# A minibinder against 6-carboxy-5,6,7,8-tetrahydropterin synthase

The starting design is a 74-residue minibinder that lays four strands and their loops against its target, 6-carboxy-5,6,7,8-tetrahydropterin synthase from Magnetococcales. All structures and effects on binding here are judged from computer predictions, not measured.

Target sequence: MKIARMFKFESAHRLPYHDGKCHRLHGHSYRLEMIFSGTVRQPDEKDPQSGFVADFGIVNDLVKEQLIDRYLDHRDLNASVPGIPYTSAEYLSAWIVGWCMRELEGHPQLGDLKIERVRVWETINAWAEADRQDAEGMNFHV

Starting binder sequence: NEIIEAVKKALKENEEYADYVNAEITDVKIEEYDDHKMVVVIFKKGGKLYKFFFIYYKEDGEADFIGAKDADDQ

Folding the sequences together gives this model.
């Protein structure tokens, strides 16, 4: 079963190898979509997470506090995101998949929750999406 | 101060948010970097609080507006 959560944040970045406008520091209002998979818990009067893959409130609090507020929101991504070699939407989406794999998977409150893919919008019409294979292939040094 | 004047100038140039330039400023948060500052200005308008995000460039003293949201959306 799949579940999704959406987040927003504002950040600055630069692309130093770009020969156009993006090499100068500039900002975006980002949108972040995270798509997870996991097992739906059977109804059980002793289980407060019955019928869920995971509690959205728990997922939301962990992602907001440990990812968005810590590394992304109101930050220069080139300075704030540990181990990211470049701050394009492609790299950022893959880095966030890797963060989920390290920090969310195996969490005692999240059951068997797994990250499947992350989509990052830099504008309303432009996005990059990464899966687990993309994150592994980029081999971020964290 | 130079940072507030720069962010107000940037805000005046935005068609959607120019009306906030004269709203009451209740807080300013600044994070320092080598060649720029990340600036958050909190405006009060109509009894509501709004967060406005800017980049301030040390090189030329200019600012760019990034985005805004209701303070309740934090």
């Amino acid at each position: 079963m799949k579940i999704a959560r959406m987040f927003k944040f504002e950040s600055a970045h630069r692309l130093p190898y770009h020969d156009g406008k993006c090499h100068r520091l500039h900002g975006h209002s980002y949108r972040l979509e995270m798509i997870f998979s996991g097992t739906v818990r059977q109804p059980d009067e002793k289980d407060p997470q019955s019928g869920f893959v995971a509690d959205f409130g728990i997922v939301n609090d962990l992602v907001k506090e440990q990812l968005i507020d810590r590394y992304l929101d109101h930050r220069d991504l080139n300075a704030s995101v540990p181990g990211i070699p470049y701050t394009s939407a492609e790299y950022l989406s893959a880095w966030i998949v890797g963060w989920c794999m390290r920090e969310l998977e195996g969490h005692p409150q999240l059951g068997d929750l797994k990250i499947e893919r992350v989509r990052v919008w830099e504008t309303i019409n432009a996005w990059a999406e990464a899966d687990r294979q993309d994150a592994e292939g980029m081999n971020f040094h964290v | 101060n130079e940072i507030i004047e720069a962010v107000k100038k940037a805000l005046k140039e935005n068609e959607e948010y120019a009306d906030y330039v004269n709203a009451e400023i209740t807080d300013v948060k600044i994070e320092e970097y080598d060649d720029h500052k990340m600036v958050v200005v909190i405006f009060k308008k109509g009894g509501k609080l709004y967060k406005f995000f800017f980049i301030y460039y040390k090189e030329d003293g200019e600012a760019d507006f990034i985005g805004a949201k209701d303070a309740d959306d934090q």

The binder's Met38, Val40, Phe53, Ile55 and Ile66 cover a target surface that includes Glu10, Ala12, Gly27 and His74. Binder Tyr33 and His36 hydrogen-bond to target Asp76, while binder Lys69 forms salt bridges with target Glu10 and Asp73. Each mutant is made from the best design so far.

1. Binder Ile66, on the fourth strand, rests against target Glu10, Gly27 and His28. What does I66L do? The mutant comes out behind in the prediction and is dropped. It cannot be placed reliably on the target, so there are no contacts to explain the loss.

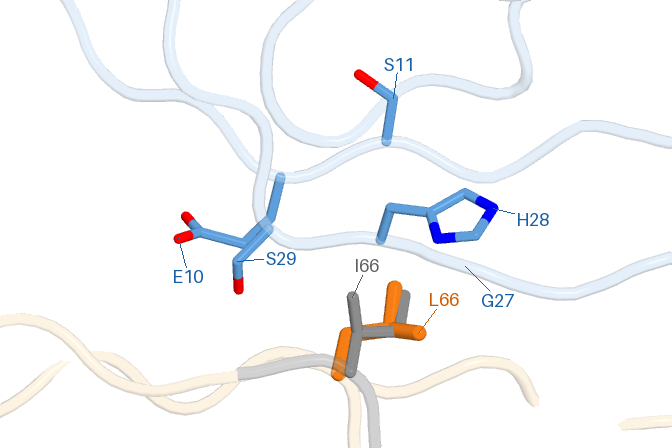
I66L near target Glu10, Gly27 and His28, with the old side chain gray, the new one orange and target residues blue. The close-ups each come from a single predicted structure, whose polar contacts are dashed; a bond that most other predictions lack is treated as absent in the text.

2. On the third strand, binder Phe53 lies against target Glu10 and His74. How does F53A fare? It comes out far ahead in the prediction and is kept. Ala53 still touches target Glu10 but no longer reaches His74. The ring probably crowded this polar patch, and a methyl group may let the surfaces settle together.

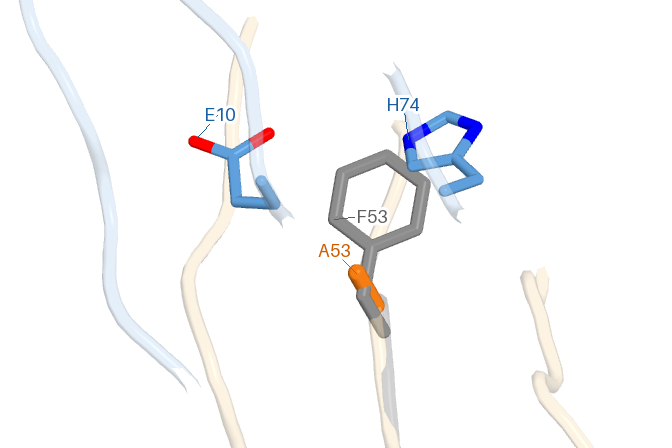
F53A beside target Glu10 and His74.

3. On the fourth strand, binder Asp64 has no steady partner, and Lys69 pairs with target Glu10 and Asp73. What follows from D64E with K69R? The prediction puts this mutant ahead, and both mutations carry forward. Glu64 hydrogen-bonds to the backbone of target Gly27, Arg69 keeps both salt bridges, and the binder's own Asp73 gains one with target Lys8. Glutamate's longer reach or arginine's broader charged group could be responsible.

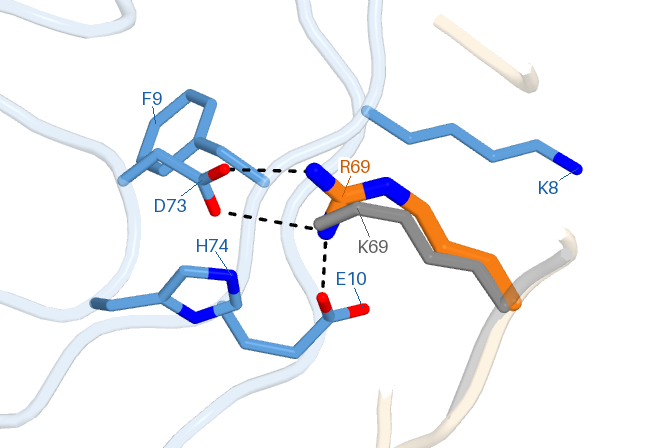
K69R with target Lys8, Glu10, Asp73 and His74.

4. Binder Val40, on the second strand, contacts target His74, which binder Lys51 on the third only grazes. Ile66 still meets target Glu10, Gly27 and His28. How do V40A, K51R and I66L do together? They come out ahead in the prediction, and all three are kept. Arg51 forms salt bridges with target Glu10 and Asp73, Ala40 hardly reaches target His74, and Leu66 touches target Glu10 and Gly27. A second arginine at the acidic pair is a plausible cause, though it is not isolated. I66L alone fell behind earlier, so its cost may be outweighed or may depend on its neighbors.

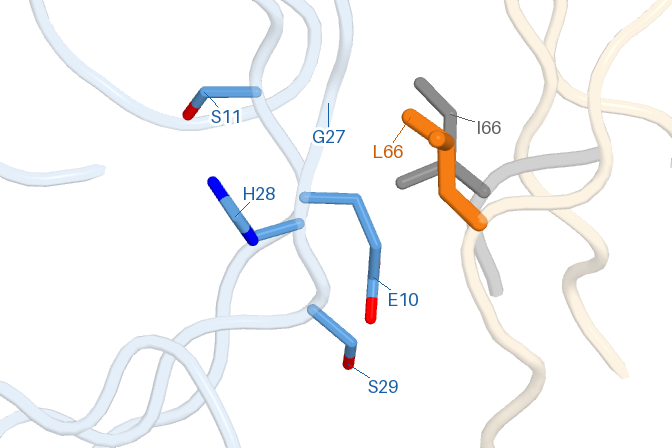
I66L with target Glu10, Ser11, Gly27 and His28.

5. Binder Tyr33, in a loop, contacts target Arg75, Asp76 and Ala79. Met38, on the second strand, meets target Ser11, Ala12, His74 and Arg75, and Glu64 now only brushes target His26 and Gly27. What happens with Y33F, M38F and E64L? The mutant falls far behind in the prediction and is set aside. Phe33 loses the hydrogen bond to the backbone of target Asp76, Phe38 trades target Arg75 for Glu10, and Leu64 leans on target His26. The lost bond may matter, but any of the three mutations could contribute.

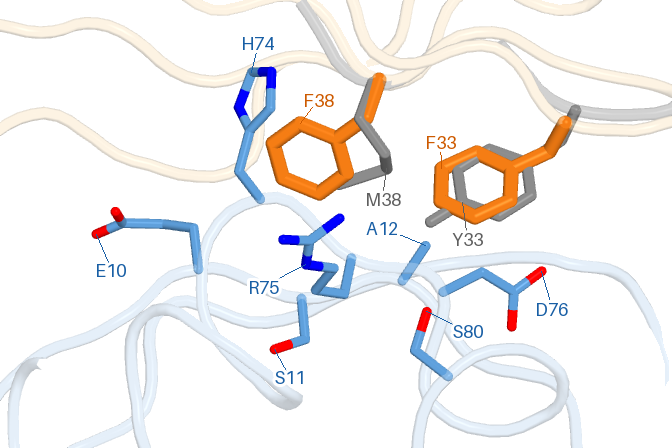
M38F and Y33F among target Glu10, Ala12, His74, Arg75 and Asp76.

6. Binder Glu5, in the first helix, makes no lasting target contact, and binder Asp73 pairs with target Lys8. Where do E5D and D73E leave the design? It stays level in the prediction, and neither is adopted. Asp5 also lacks a partner and Glu73 keeps the salt bridge, suggesting that either acid serves in this loop.

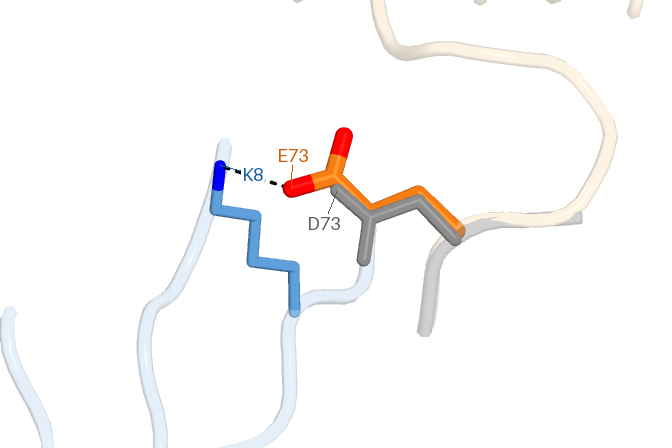
Binder mutation D73E beside target Lys8.

7. Binder Ile30 grazes target His74, Ala53 touches target Glu10, and Arg69 bridges target Glu10 and Asp73. What is the effect of I30L, A53K and R69Q? This combination lands far behind in the prediction. Lys53 pairs with both target acids, but Gln69 keeps neither bridge. Also lost are binder Lys29's backbone bond to target His74 and binder Asp73's bridge to target Lys8. A charge at 53 seems a poor substitute for one at 69, perhaps because a long side chain brings back crowding.

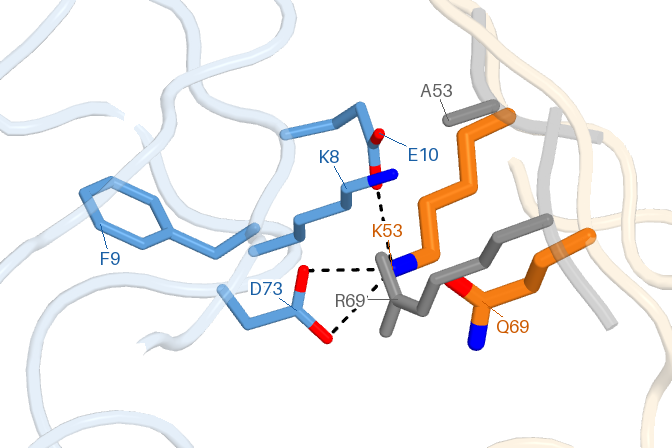
A53K and R69Q with target Lys8, Glu10 and Asp73.

8. Binder Leu66 sits on target Glu10 and Gly27. How does L66Y compare? The prediction places it far behind, so leucine stays. Tyr66 adds contacts with target Ser11 and His28, and others shift: binder Ile55 gains target Leu25, while binder Met38, Tyr57 and Gln74 lose their packing against target Ser11, Leu25 and Lys64, respectively. The large ring may disturb how the whole sheet sits.

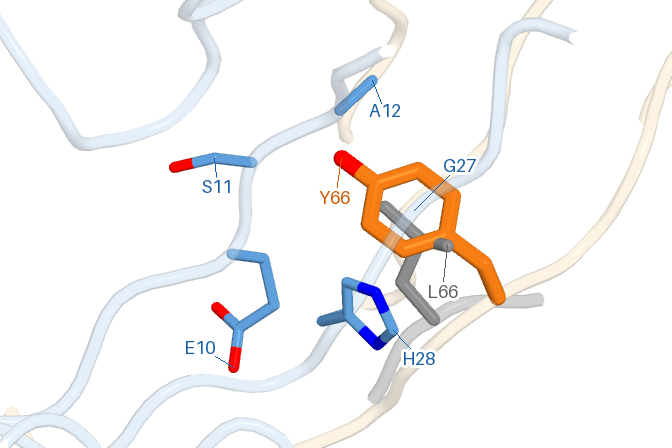
L66Y against target Glu10, Ser11, Gly27 and His28.

9. Binder Tyr33 bonds to the backbone of target Asp76, Val39 scarcely meets target His74, and Arg69 pairs with target Glu10 and Asp73. What comes of Y33W, V39S and R69Y? The mutant finishes far behind in the prediction, with no dependable placement on the target. Removing both the hydroxyl at 33 and the charge at 69 is a likely cause, though no contacts can confirm it.

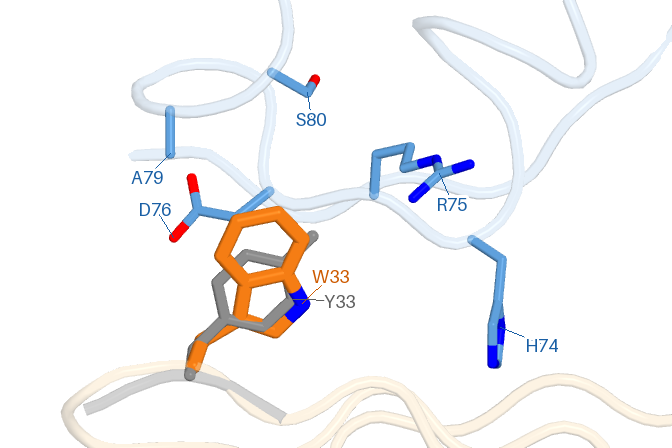
Y33W near target Arg75, Asp76 and Ala79.

10. Binder Tyr33 and Met38 together cover target Ser11, Ala12, His74 through Asp76, and Ala79. What if the mutations are Y33A and M38F? Far behind in the prediction, this mutant also lacks a trustworthy bound position. Alanine presumably gives up both the packing and the hydrogen bond of tyrosine, but its effect cannot be separated from that of Phe38.

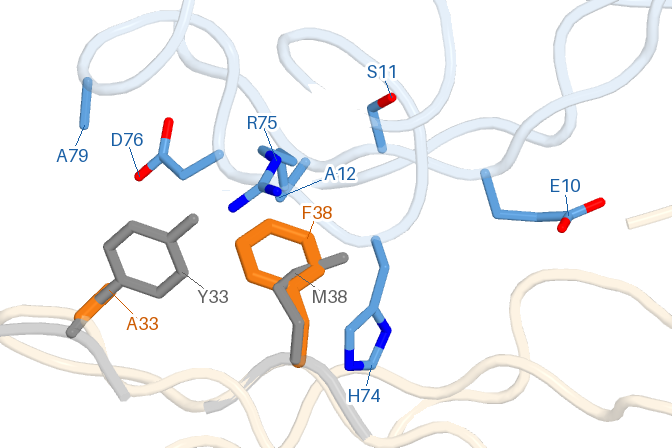
M38F and Y33A, laid onto the earlier design's pose, near target Ala12, His74, Arg75 and Asp76.

11. Binder Ile30, on the first strand, only skims target His74. What does I30L do alone? The prediction is about even, and Ile30 stays. Leu30 touches just as lightly, and binder Met38 loses its backbone bond to target His74 at no evident cost. This points to A53K, R69Q or both as the trouble in mutant 7.

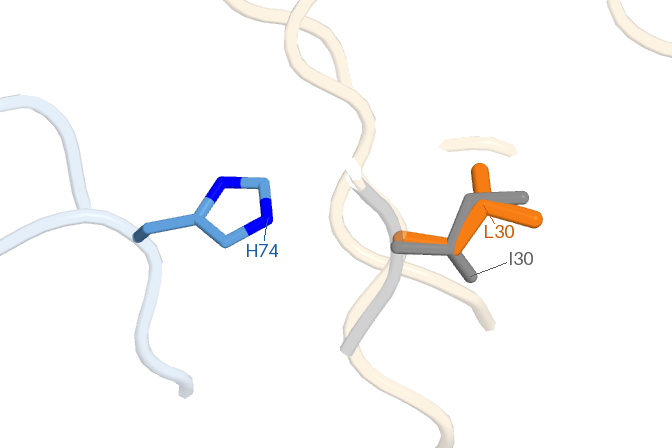
I30L beside target His74.

12. Binder Lys29 makes a backbone hydrogen bond to target His74. How does the charge reversal K29E fare? It comes out neither ahead nor behind in the prediction and is not kept. Glu29 retains the bond, probably because it needs no particular side chain. Binder Arg51 gains a hydrogen bond to target His74, while the binder's tail loses its bridge to target Lys8 and its contact with target Lys64.

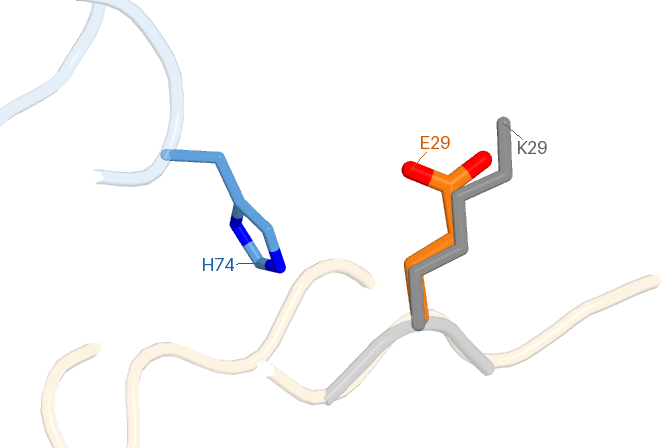
K29E beside target His74.

13. Binder Tyr33 lies against target Arg75, Asp76 and Ala79 and bonds to the Asp76 backbone. What does Y33F do by itself? It drops far behind in the prediction. Phe33 touches the same three residues but cannot make the hydrogen bond, which strongly suggests that the hydroxyl anchors this loop. This mutation alone could account for the result of mutant 5.

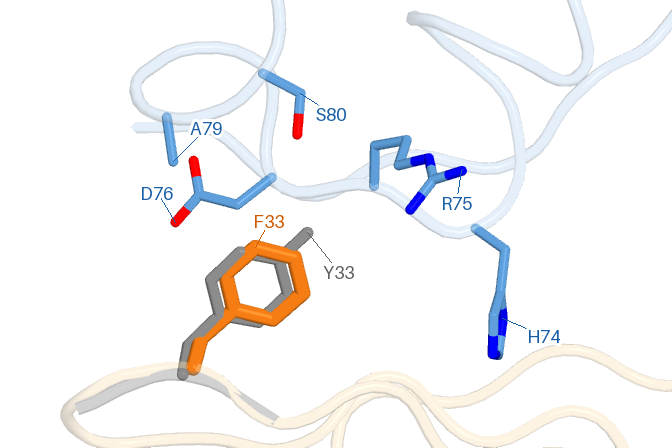
Y33F with target Arg75, Asp76 and Ala79.

14. Binder Met38 spans target Ser11, Ala12, His74 and Arg75, and Ile55, on the third strand, meets target Ala12 and His26. Where does M38N with I55L end up? It comes out behind in the prediction. Asn38 bonds to the backbone of target Arg75 but leaves Ser11 and Ala12, Leu55 adds target Leu25, and binder His36 loses its hydrogen bond to target Asp76. A short polar residue may fill methionine's space poorly, although I55L could share the blame.

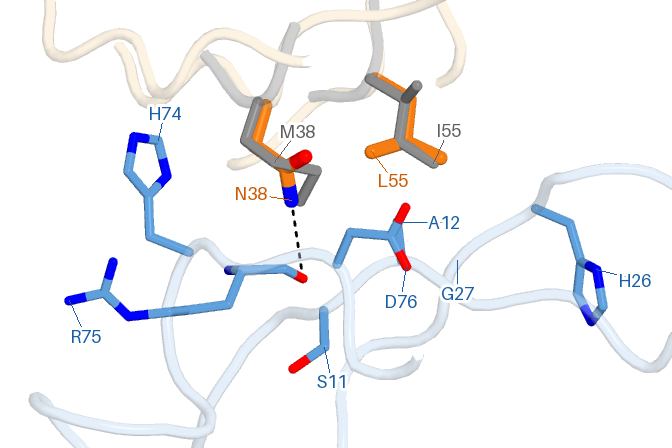
M38N and I55L among target Ser11, Ala12, His26, His74 and Arg75.

15. Binder Glu31, on the first strand, forms a salt bridge with target Arg75. What does E31M change? The mutant roughly ties with the best design so far in the prediction, and Glu31 stays. Met31 rests against target Arg75, and binder Asp73 loses its bridge to target Lys8. Either these bridges contribute little or the new packing offsets them.

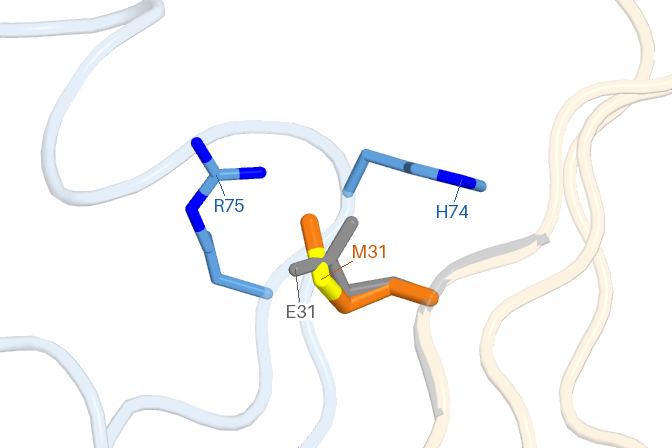
E31M beside target His74 and Arg75.

16. Binder Ile30 brushes target His74, Asp35 pairs with target Arg14 from a loop, and Ile55 contacts target Ala12 and His26. How do I30V, D35R and I55V fare? The prediction leaves them far behind. Val30 remains marginal, Arg35 has no steady partner, and Val55 only just reaches target Ala12 and Leu25. Swapping a salt bridge for like charges, thinning the packing at 55, or both may explain the loss.

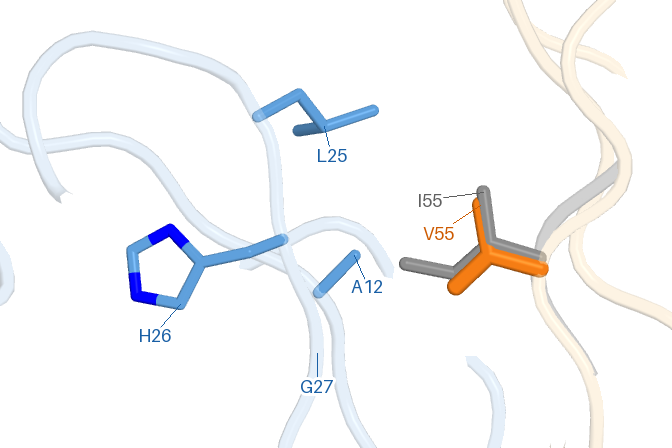
I55V with target Ala12, Leu25 and His26.

The best design overall is mutant 4, which carries V40A, K51R, F53A, D64E, I66L and K69R. It comes out far ahead of the start in the prediction, and its interface is modelled with confidence.

Final binder sequence: NEIIEAVKKALKENEEYADYVNAEITDVKIEEYDDHKMVAVIFKKGGKLYRFAFIYYKEDGEAEFLGARDADDQ

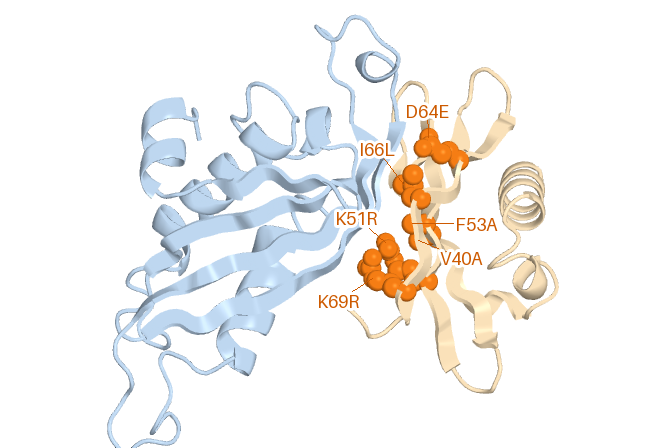
The final complex, with the target pale blue, the binder pale orange and side chains that differ from the start as orange spheres.

Against this target, the predictions favor a small residue at binder position 53 and a tyrosine at 33 that bonds to the backbone of target Asp76. Single mutations support both. Combined mutations suggest arginines at 51 and 69 facing target Glu10 and Asp73, methionine at 38 and isoleucine at 55 around target Ala12, and an acid at 35 opposite target Arg14. Binder positions 5, 29, 30, 31 and 73 tolerate at least one substitution each. The predictions argue against bulk at 53, tyrosine at 66 and loss of the hydroxyl at 33, and, less certainly, against removing the charge at 69, reversing it at 35 or shortening the side chains at 38 and 55.